# Redesigning a minibinder for the glycine cleavage system transcriptional repressor

A cysteine sits partway along a strand of the glycine cleavage system transcriptional repressor from Pseudomonas, its backbone available to pair with another protein. That strand, a neighbouring helix and a short loop form the site for a 78-residue minibinder. The structures and binding effects described here are all computed, and it would take experiments to confirm them.

Target sequence: MVRSATLESRPEALPYVAYVSSAYRPDIINELCQFFIDHNVELENLICDTYQAPQTGGTMLNATFTVTLPAGTQISWLRDQFLDFADALNLDALIEPWRPQAPM

Starting binder: SERLLFVILLQYDPDEEKTERRVKEAFEKYPFIKSIKFSQIPSEDPGKKRYEIRMILRASPTREFVEQMSAAIHKLLQ

Folding the sequences together gives this model.
Amino acid sequence: MVRSATLESRPEALPYVAYVSSAYRPDIINELCQFFIDHNVELENLICDTYQAPQTGGTMLNATFTVTLPAGTQISWLRDQFLDFADALNLDALIEPWRPQAPM
Amino acid sequence: SERLLFVILLQYDPDEEKTERRVKEAFEKYPFIKSIKFSQIPSEDPGKKRYEIRMILRASPTREFVEQMSAAIHKLLQ
């Protein structure tokens, strides 16, 4: 006997990747993570790349979030919420389905 | 069994031992963190070293942990 309910919940909870670029500021990582938590989005991975721009000296952030959306999420609505959130914070942002590495 | 990978890439002045001590002091007190790995990685800035801090969490992060993590990262960047 196969327990198909367990297997089906994995495909319905598809992974997504969010990319964020901006000038760094003290609360930015907290604000980004709180957005996902507020929307019941599970954080799988976070890569925070902080660096100083060589000529200007300003601290920059490139953040990559790997997330799992809850089953039944209206994807277009969540993407619009995320992009509106990013615009309100003056961030450069994108969210898209996670894609497996090209086959060999 | 490993769940969340929380990777922070930092660019710092060259004292690796001091930097590693600061990183451990910032994060070691959180029982939520299963492991921390600190390593130097290549840097394009010859006056500065670049570090990777890889953290494995025991479970999905809470709101409080995220707040504290964000504050700890800010202190490291000062």

In the starting model, the binder's first strand runs alongside target Leu46, Cys48 and Thr50, joined to them by backbone hydrogen bonds. Its second helix lies against the target helix that carries Ile29, Asn30, Cys33, Gln34 and Ile37. Every replacement is made in the binder, and each variant is built on and compared with the running best, initially the starting design.

## Arginine 63 to leucine

What happens when a charged residue in the binder's second helix becomes hydrophobic?

Result: Predicted affinity falls, and the starting design stays the running best. Arg63 hydrogen-bonds to target Gln34, forms a salt bridge with Asp38 and rests against Gln34 and Ile37. Leucine keeps only the packing. Farther along the helix, binder Glu67 loses contact with target Asn30, and binder Ser70 with target Ile29. A polar side chain probably suits this partly polar patch better.

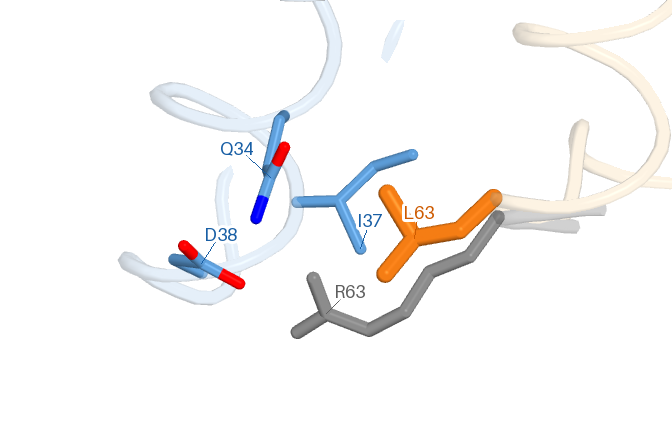
Arginine 63 to leucine beside target Gln34, Ile37 and Asp38, with the old side chain gray, the new one orange and target residues blue. In every panel, a dashed line is a polar contact in that particular model; the text goes by what most predictions agree on, which may be fewer bonds.

## Isoleucine 8 to threonine

How does a smaller, more polar residue fare in the binder's first strand?

Result: The variant is predicted to bind more tightly and becomes the running best. Ile8 only grazes target Cys48, whereas Thr8 makes backbone hydrogen bonds with Leu46 and Cys48 and lies against Ile47. That role previously belonged to binder Val7, so the pose shifts, with the strand pairing apparently moving by one residue.

Binder Leu5 gains packing against target Leu43 and Glu44, and binder Arg3 against target Glu42. The salt bridge from binder Arg50 to target Asp49 drops out, as does binder Glu67's packing against target Asn30. Threonine is branched near the backbone and sits comfortably in strands. Since its new hydrogen bonds use backbone atoms, it may help indirectly, by favoring the new alignment.

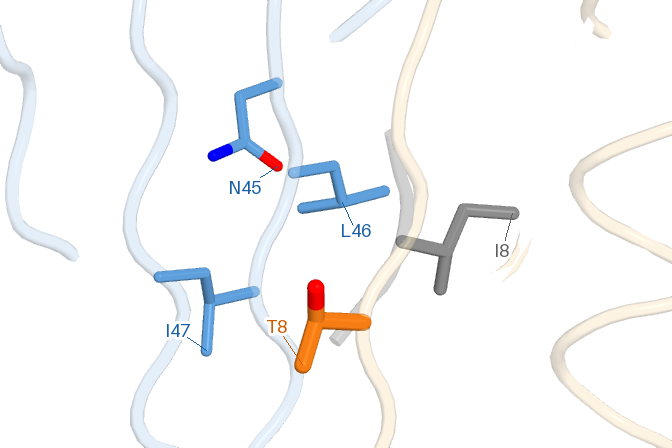
Isoleucine 8 to threonine near target Asn45, Leu46 and Ile47, with the old binder laid onto the new pose.

## Glutamine 11 to methionine and glutamate 44 to aspartate

What comes of a less polar residue in the first strand and a shorter acid in a binder loop?

Result: Predicted affinity rises, and both replacements join Thr8 in the running best. Gln11 has no lasting contact with the target, and Met11 just brushes Thr50. Binder residue 44 makes no stable contact in either form.

Elsewhere, binder Leu10 gains a backbone hydrogen bond with target Thr50, while binder Leu5 and Val7 settle against target Asn45 and Leu46, respectively. Binder Arg3 and Phe6 lose some packing, and binder Lys48 loses a salt bridge to target Asp49. Fuller strand pairing may explain the gain, but neither replacement can be credited alone.

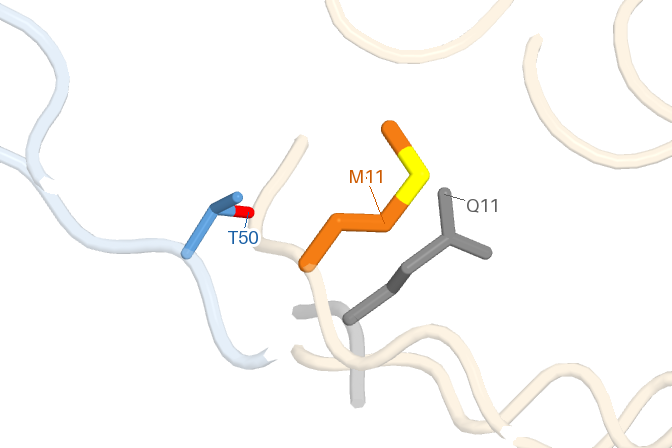
Glutamine 11 to methionine beside target Thr50.

## Lysine 48 to tryptophan and glutamate 67 to arginine

What do a bulky ring in a loop and a charge reversal in the second helix do together?

Result: The pair is predicted to impair binding and is dropped. Lys48 lightly touches target Gln52, while Trp48 lightly touches Thr50. Residue 67 stays at the fringe of target Asn30 and Gln34. New contacts appear, including a hydrogen bond from binder Ser60 to target Glu42, but the strand contacts just gained by binder Leu5, Val7 and Leu10 disappear. That loss is a plausible cause, though it cannot be assigned to either replacement.

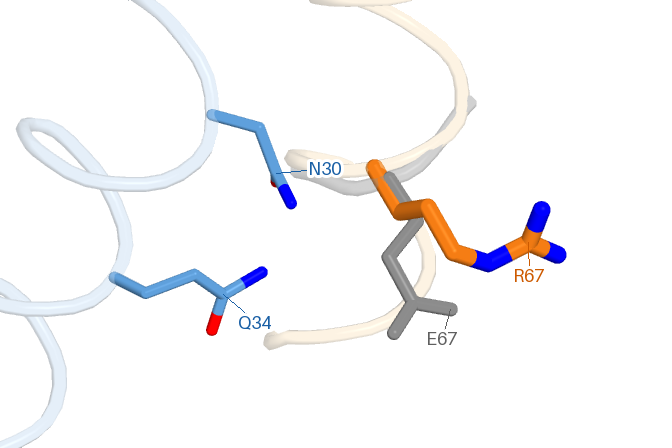
Glutamate 67 to arginine beside target Asn30 and Gln34.

## Leucine 4 to isoleucine and leucine 10 to lysine

How does the first strand respond to altered branching and a positive charge?

Result: Predicted affinity holds about level, so the running best stands. Ile4, like Leu4, skims target Leu43 and Glu44. Lys10 preserves leucine's backbone bonds to target Cys48 and Thr50 and its packing against Asp49. No salt bridge to that aspartate appears, a reminder that neighbouring opposite charges need not pair.

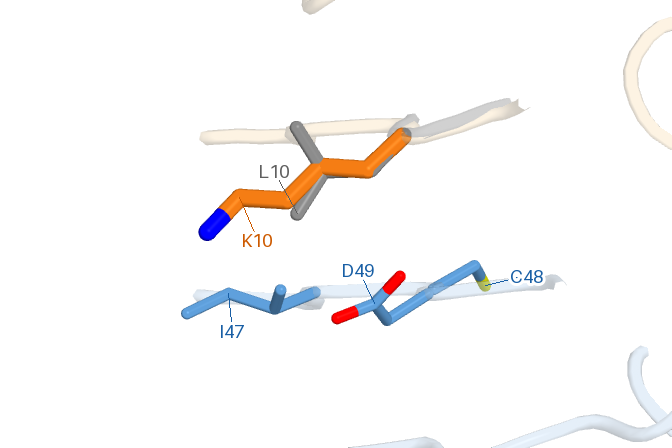
Leucine 10 to lysine beside target Ile47, Cys48 and Asp49.

## Leucine 4 to asparagine and leucine 5 to isoleucine

What if adjacent leucines early in the first strand both change?

Result: Predicted binding is much the same, and neither replacement is kept. Leu4 has only glancing contact with target Leu43 and Glu44, and Asn4 with Glu44 alone. Leu5 lies against target Leu43, Glu44 and Asn45, while Ile5 retains just Leu43. The lost packing seems to contribute little.

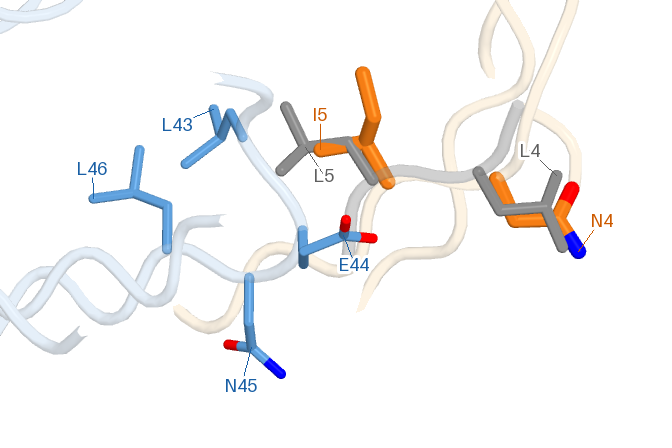
Leucine 4 to asparagine and leucine 5 to isoleucine along target Leu43, Glu44, Asn45 and Leu46.

## Proline 61 to tyrosine and threonine 62 to tryptophan

What is the effect of aromatic residues in the loop before the second helix?

Result: There is little change in predicted affinity, and the running best stays. Pro61 and Thr62 each graze target Ile37. Tyr61 finds no steady partner, but Trp62 nestles against target Cys33, Ile37 and Leu43 and hydrogen-bonds to Glu42. Meanwhile, binder Arg63 trades its contacts with target Gln34 for packing against Ile37, and binder Leu5 loses target Asn45. The gains and losses may cancel.

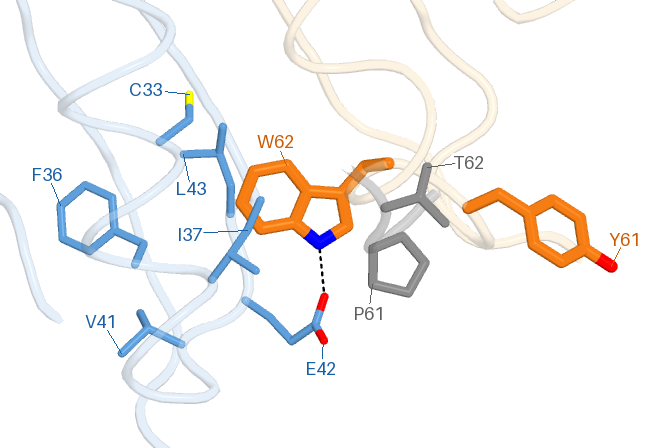
Proline 61 to tyrosine and threonine 62 to tryptophan near target Cys33, Ile37, Glu42 and Leu43, with the old binder laid onto the new pose.

## Lysine 48 to leucine and glutamate 67 to proline

What follows when both charges are removed and proline enters the second helix?

Result: This variant is predicted to bind about as tightly as the running best and is set aside. Leu48 gives up lysine's faint contact with target Gln52. Pro67 sits against target Asn30, which glutamate hardly reaches. Binder Val66 loses packing against target Gln34 and Ile37, while binder Arg63 shifts its packing from Gln34 to Ile37. Proline often disturbs helices, but no net penalty shows here.

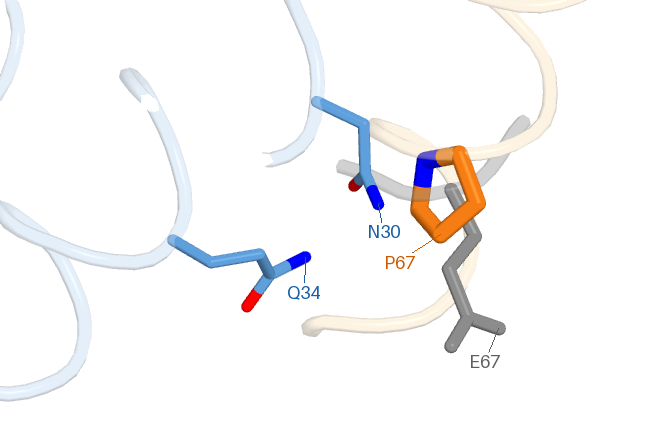
Glutamate 67 to proline beside target Asn30 and Gln34.

## Leucine 77 to alanine

What does trimming a side chain at the far end of the second helix do?

Result: Predicted affinity scarcely moves, and Leu77 is retained. Leucine contacts target Tyr24 and Thr50, whereas alanine reaches only Tyr24. Binder Leu10 also loses a hydrogen bond to target Thr50, though their backbone pairing persists. Leucine's full bulk appears dispensable.

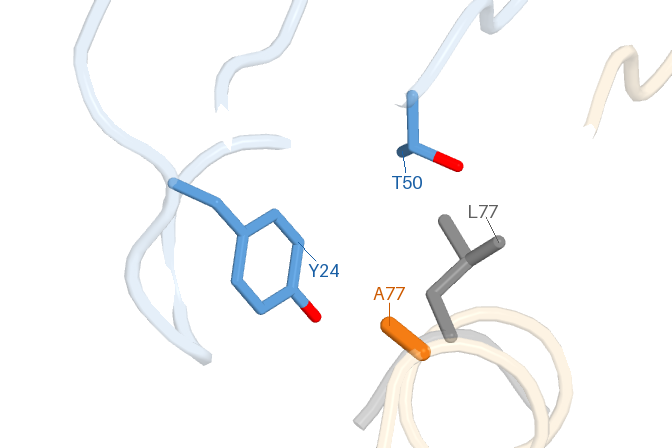
Leucine 77 to alanine beside target Tyr24 and Thr50.

## Glutamate 67 to aspartate

How does a shorter acid behave at this helix position?

Result: The replacement is predicted to leave binding essentially unchanged and is not adopted. Glu67 merely brushes target Asn30 and Gln34, while Asp67 hydrogen-bonds to Asn30. Binder Arg63 loses its backbone hydrogen bond to target Gln34, possibly offsetting the new bond.

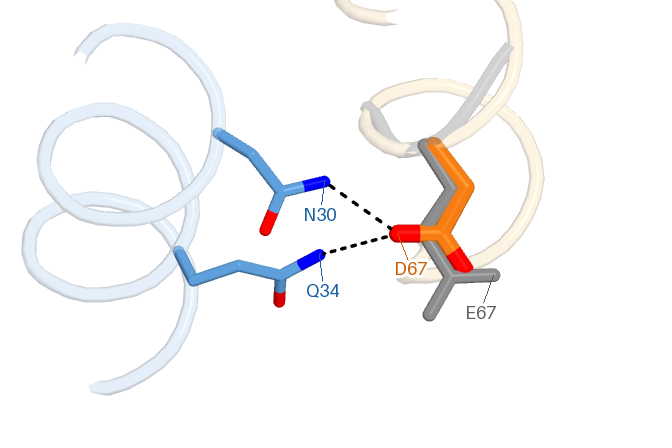
Glutamate 67 to aspartate beside target Asn30 and Gln34.

## Leucine 10 to isoleucine and glutamate 67 to isoleucine

What happens with isoleucine in both the strand and the helix?

Result: Predicted affinity stays similar, leaving the running best in place. Ile10 reproduces leucine's backbone bonds to target Cys48 and Thr50 and its contact with Asp49. Ile67 is as peripheral to target Asn30 and Gln34 as glutamate is, so its hydrophobic surface probably finds little to cover.

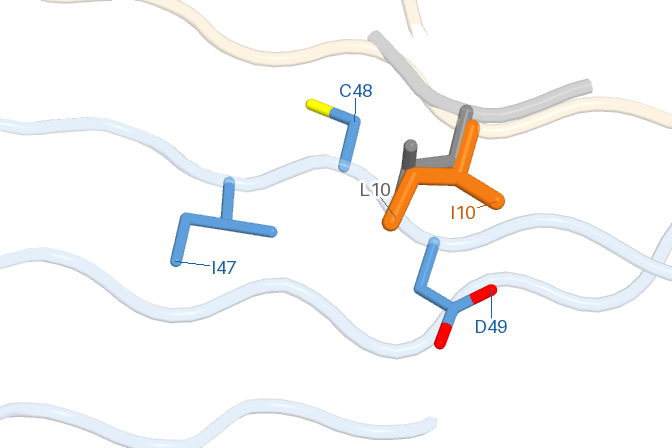
Leucine 10 to isoleucine beside target Ile47, Cys48 and Asp49.

## Arginine 63 to lysine

How does one positive side chain compare with another?

Result: The two are predicted to bind about equally, and Arg63 stays. Both rest against target Gln34 and make a backbone hydrogen bond to it. In the running best, arginine already lacks its original salt bridge to target Asp38, so lysine has no such bond to replace.

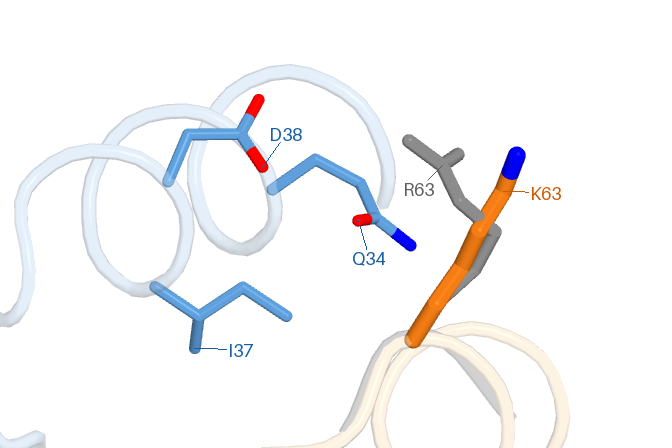
Arginine 63 to lysine beside target Gln34, Ile37 and Asp38.

## Leucine 10 to methionine and proline 61 to glutamate

What do a flexible strand side chain and an acidic loop residue bring?

Result: Together they are predicted neither to improve nor to impair binding appreciably, and they are not carried forward. Met10 keeps leucine's contacts with target Cys48, Asp49 and Thr50. Where Pro61 skims target Ile37, Glu61 approaches the like charge of target Glu42. Water may screen the repulsion at this loop.

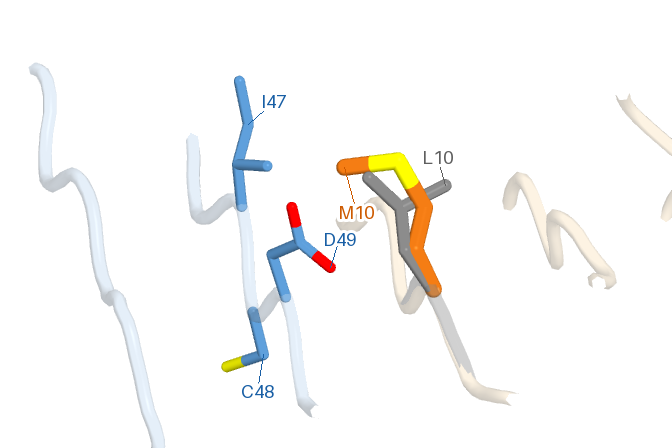
Leucine 10 to methionine beside target Ile47, Cys48 and Asp49.

## Valine 66 to glutamine

What if a compact residue facing the target helix becomes longer and polar?

Result: The variant is predicted to bind more weakly, so Val66 remains. Valine fits among target Asn30, Cys33, Gln34 and Ile37. Glutamine keeps most of that packing and adds hydrogen bonds to Asn30 and Gln34, but binder Arg63 loses its hold on target Gln34. The new bonds may fail to repay that loss and the cost of pulling an amide out of water.

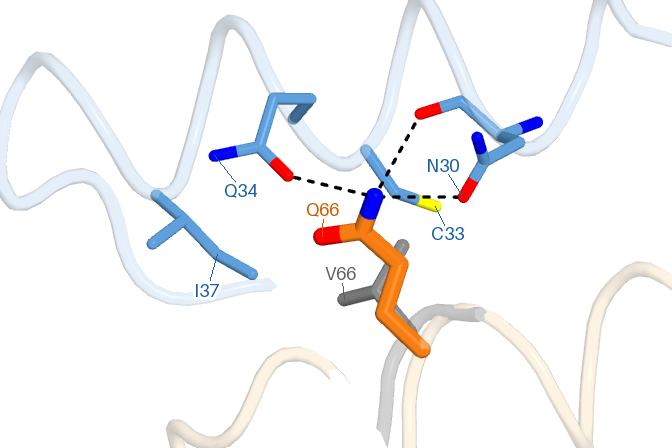
Valine 66 to glutamine among target Asn30, Cys33, Gln34 and Ile37.

## Methionine 11 to phenylalanine and arginine 63 to glutamate

How does the binder respond to a ring in the strand and a reversed charge in the helix?

Result: Predicted affinity is roughly unchanged, and the running best is kept. Phe11, like methionine, only grazes target Thr50. Glu63 retains arginine's backbone hydrogen bond and packing with target Gln34, despite lying near the negative Asp38. In this pose, a positive charge at position 63 seems unnecessary.

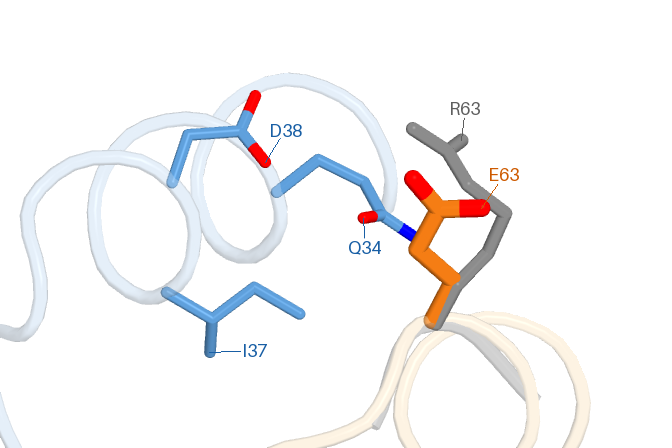
Arginine 63 to glutamate beside target Gln34, Ile37 and Asp38.

## Arginine 3 to methionine and glutamate 67 to leucine

What happens when two charged residues at the rim turn hydrophobic?

Result: Predicted binding remains comparable, and neither replacement is taken up. Met3 lies against target Glu42, which Arg3 touches only lightly. Leu67, like glutamate, has marginal contact with target Asn30 and Gln34. Neither charge appears essential.

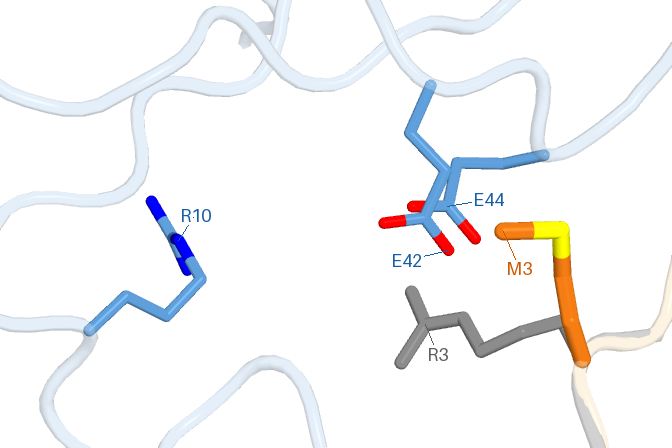
Arginine 3 to methionine near target Arg10, Glu42 and Glu44.

## The final design

The overall best carries isoleucine 8 to threonine, glutamine 11 to methionine and glutamate 44 to aspartate. It is predicted to bind far more tightly than the starting design, and its interface is modelled with confidence.

Final binder: SERLLFVTLLMYDPDEEKTERRVKEAFEKYPFIKSIKFSQIPSDDPGKKRYEIRMILRASPTREFVEQMSAAIHKLLQ

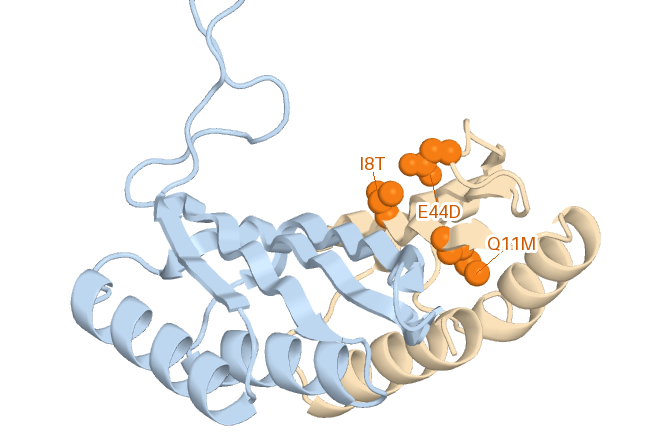
The whole final complex, with the target pale blue, the binder pale orange and side chains that differ from the start as orange spheres.

## What this target wants from a binder

The predictions favor a well-aligned partner strand. Binder Phe6, Thr8 and Leu10 pair through their backbones along target Glu44, Leu46, Cys48 and Thr50. Binder Leu5, Val7, Leu9 and Tyr12 add packing, and binder Arg50 again forms a salt bridge with target Asp49 in the final model. Threonine is favored over isoleucine at position 8, while position 10 accepts leucine, lysine, isoleucine or methionine with its backbone bonds intact.

The second helix supplies the rest. Binder Ser70 hydrogen-bonds to target Asn30 and binder His74 to target Tyr24, though neither was varied. The predictions favor compact, hydrophobic valine at position 66 and a long polar side chain of either charge at 63, while 77 tolerates leucine or alanine.

They argue against glutamine at 66, leucine at 63 in the starting pose, and tryptophan at 48 combined with arginine at 67. Extra contacts around the rim bring no clear predicted gain, so the priority is to preserve the strand pairing and the close fit between the helices.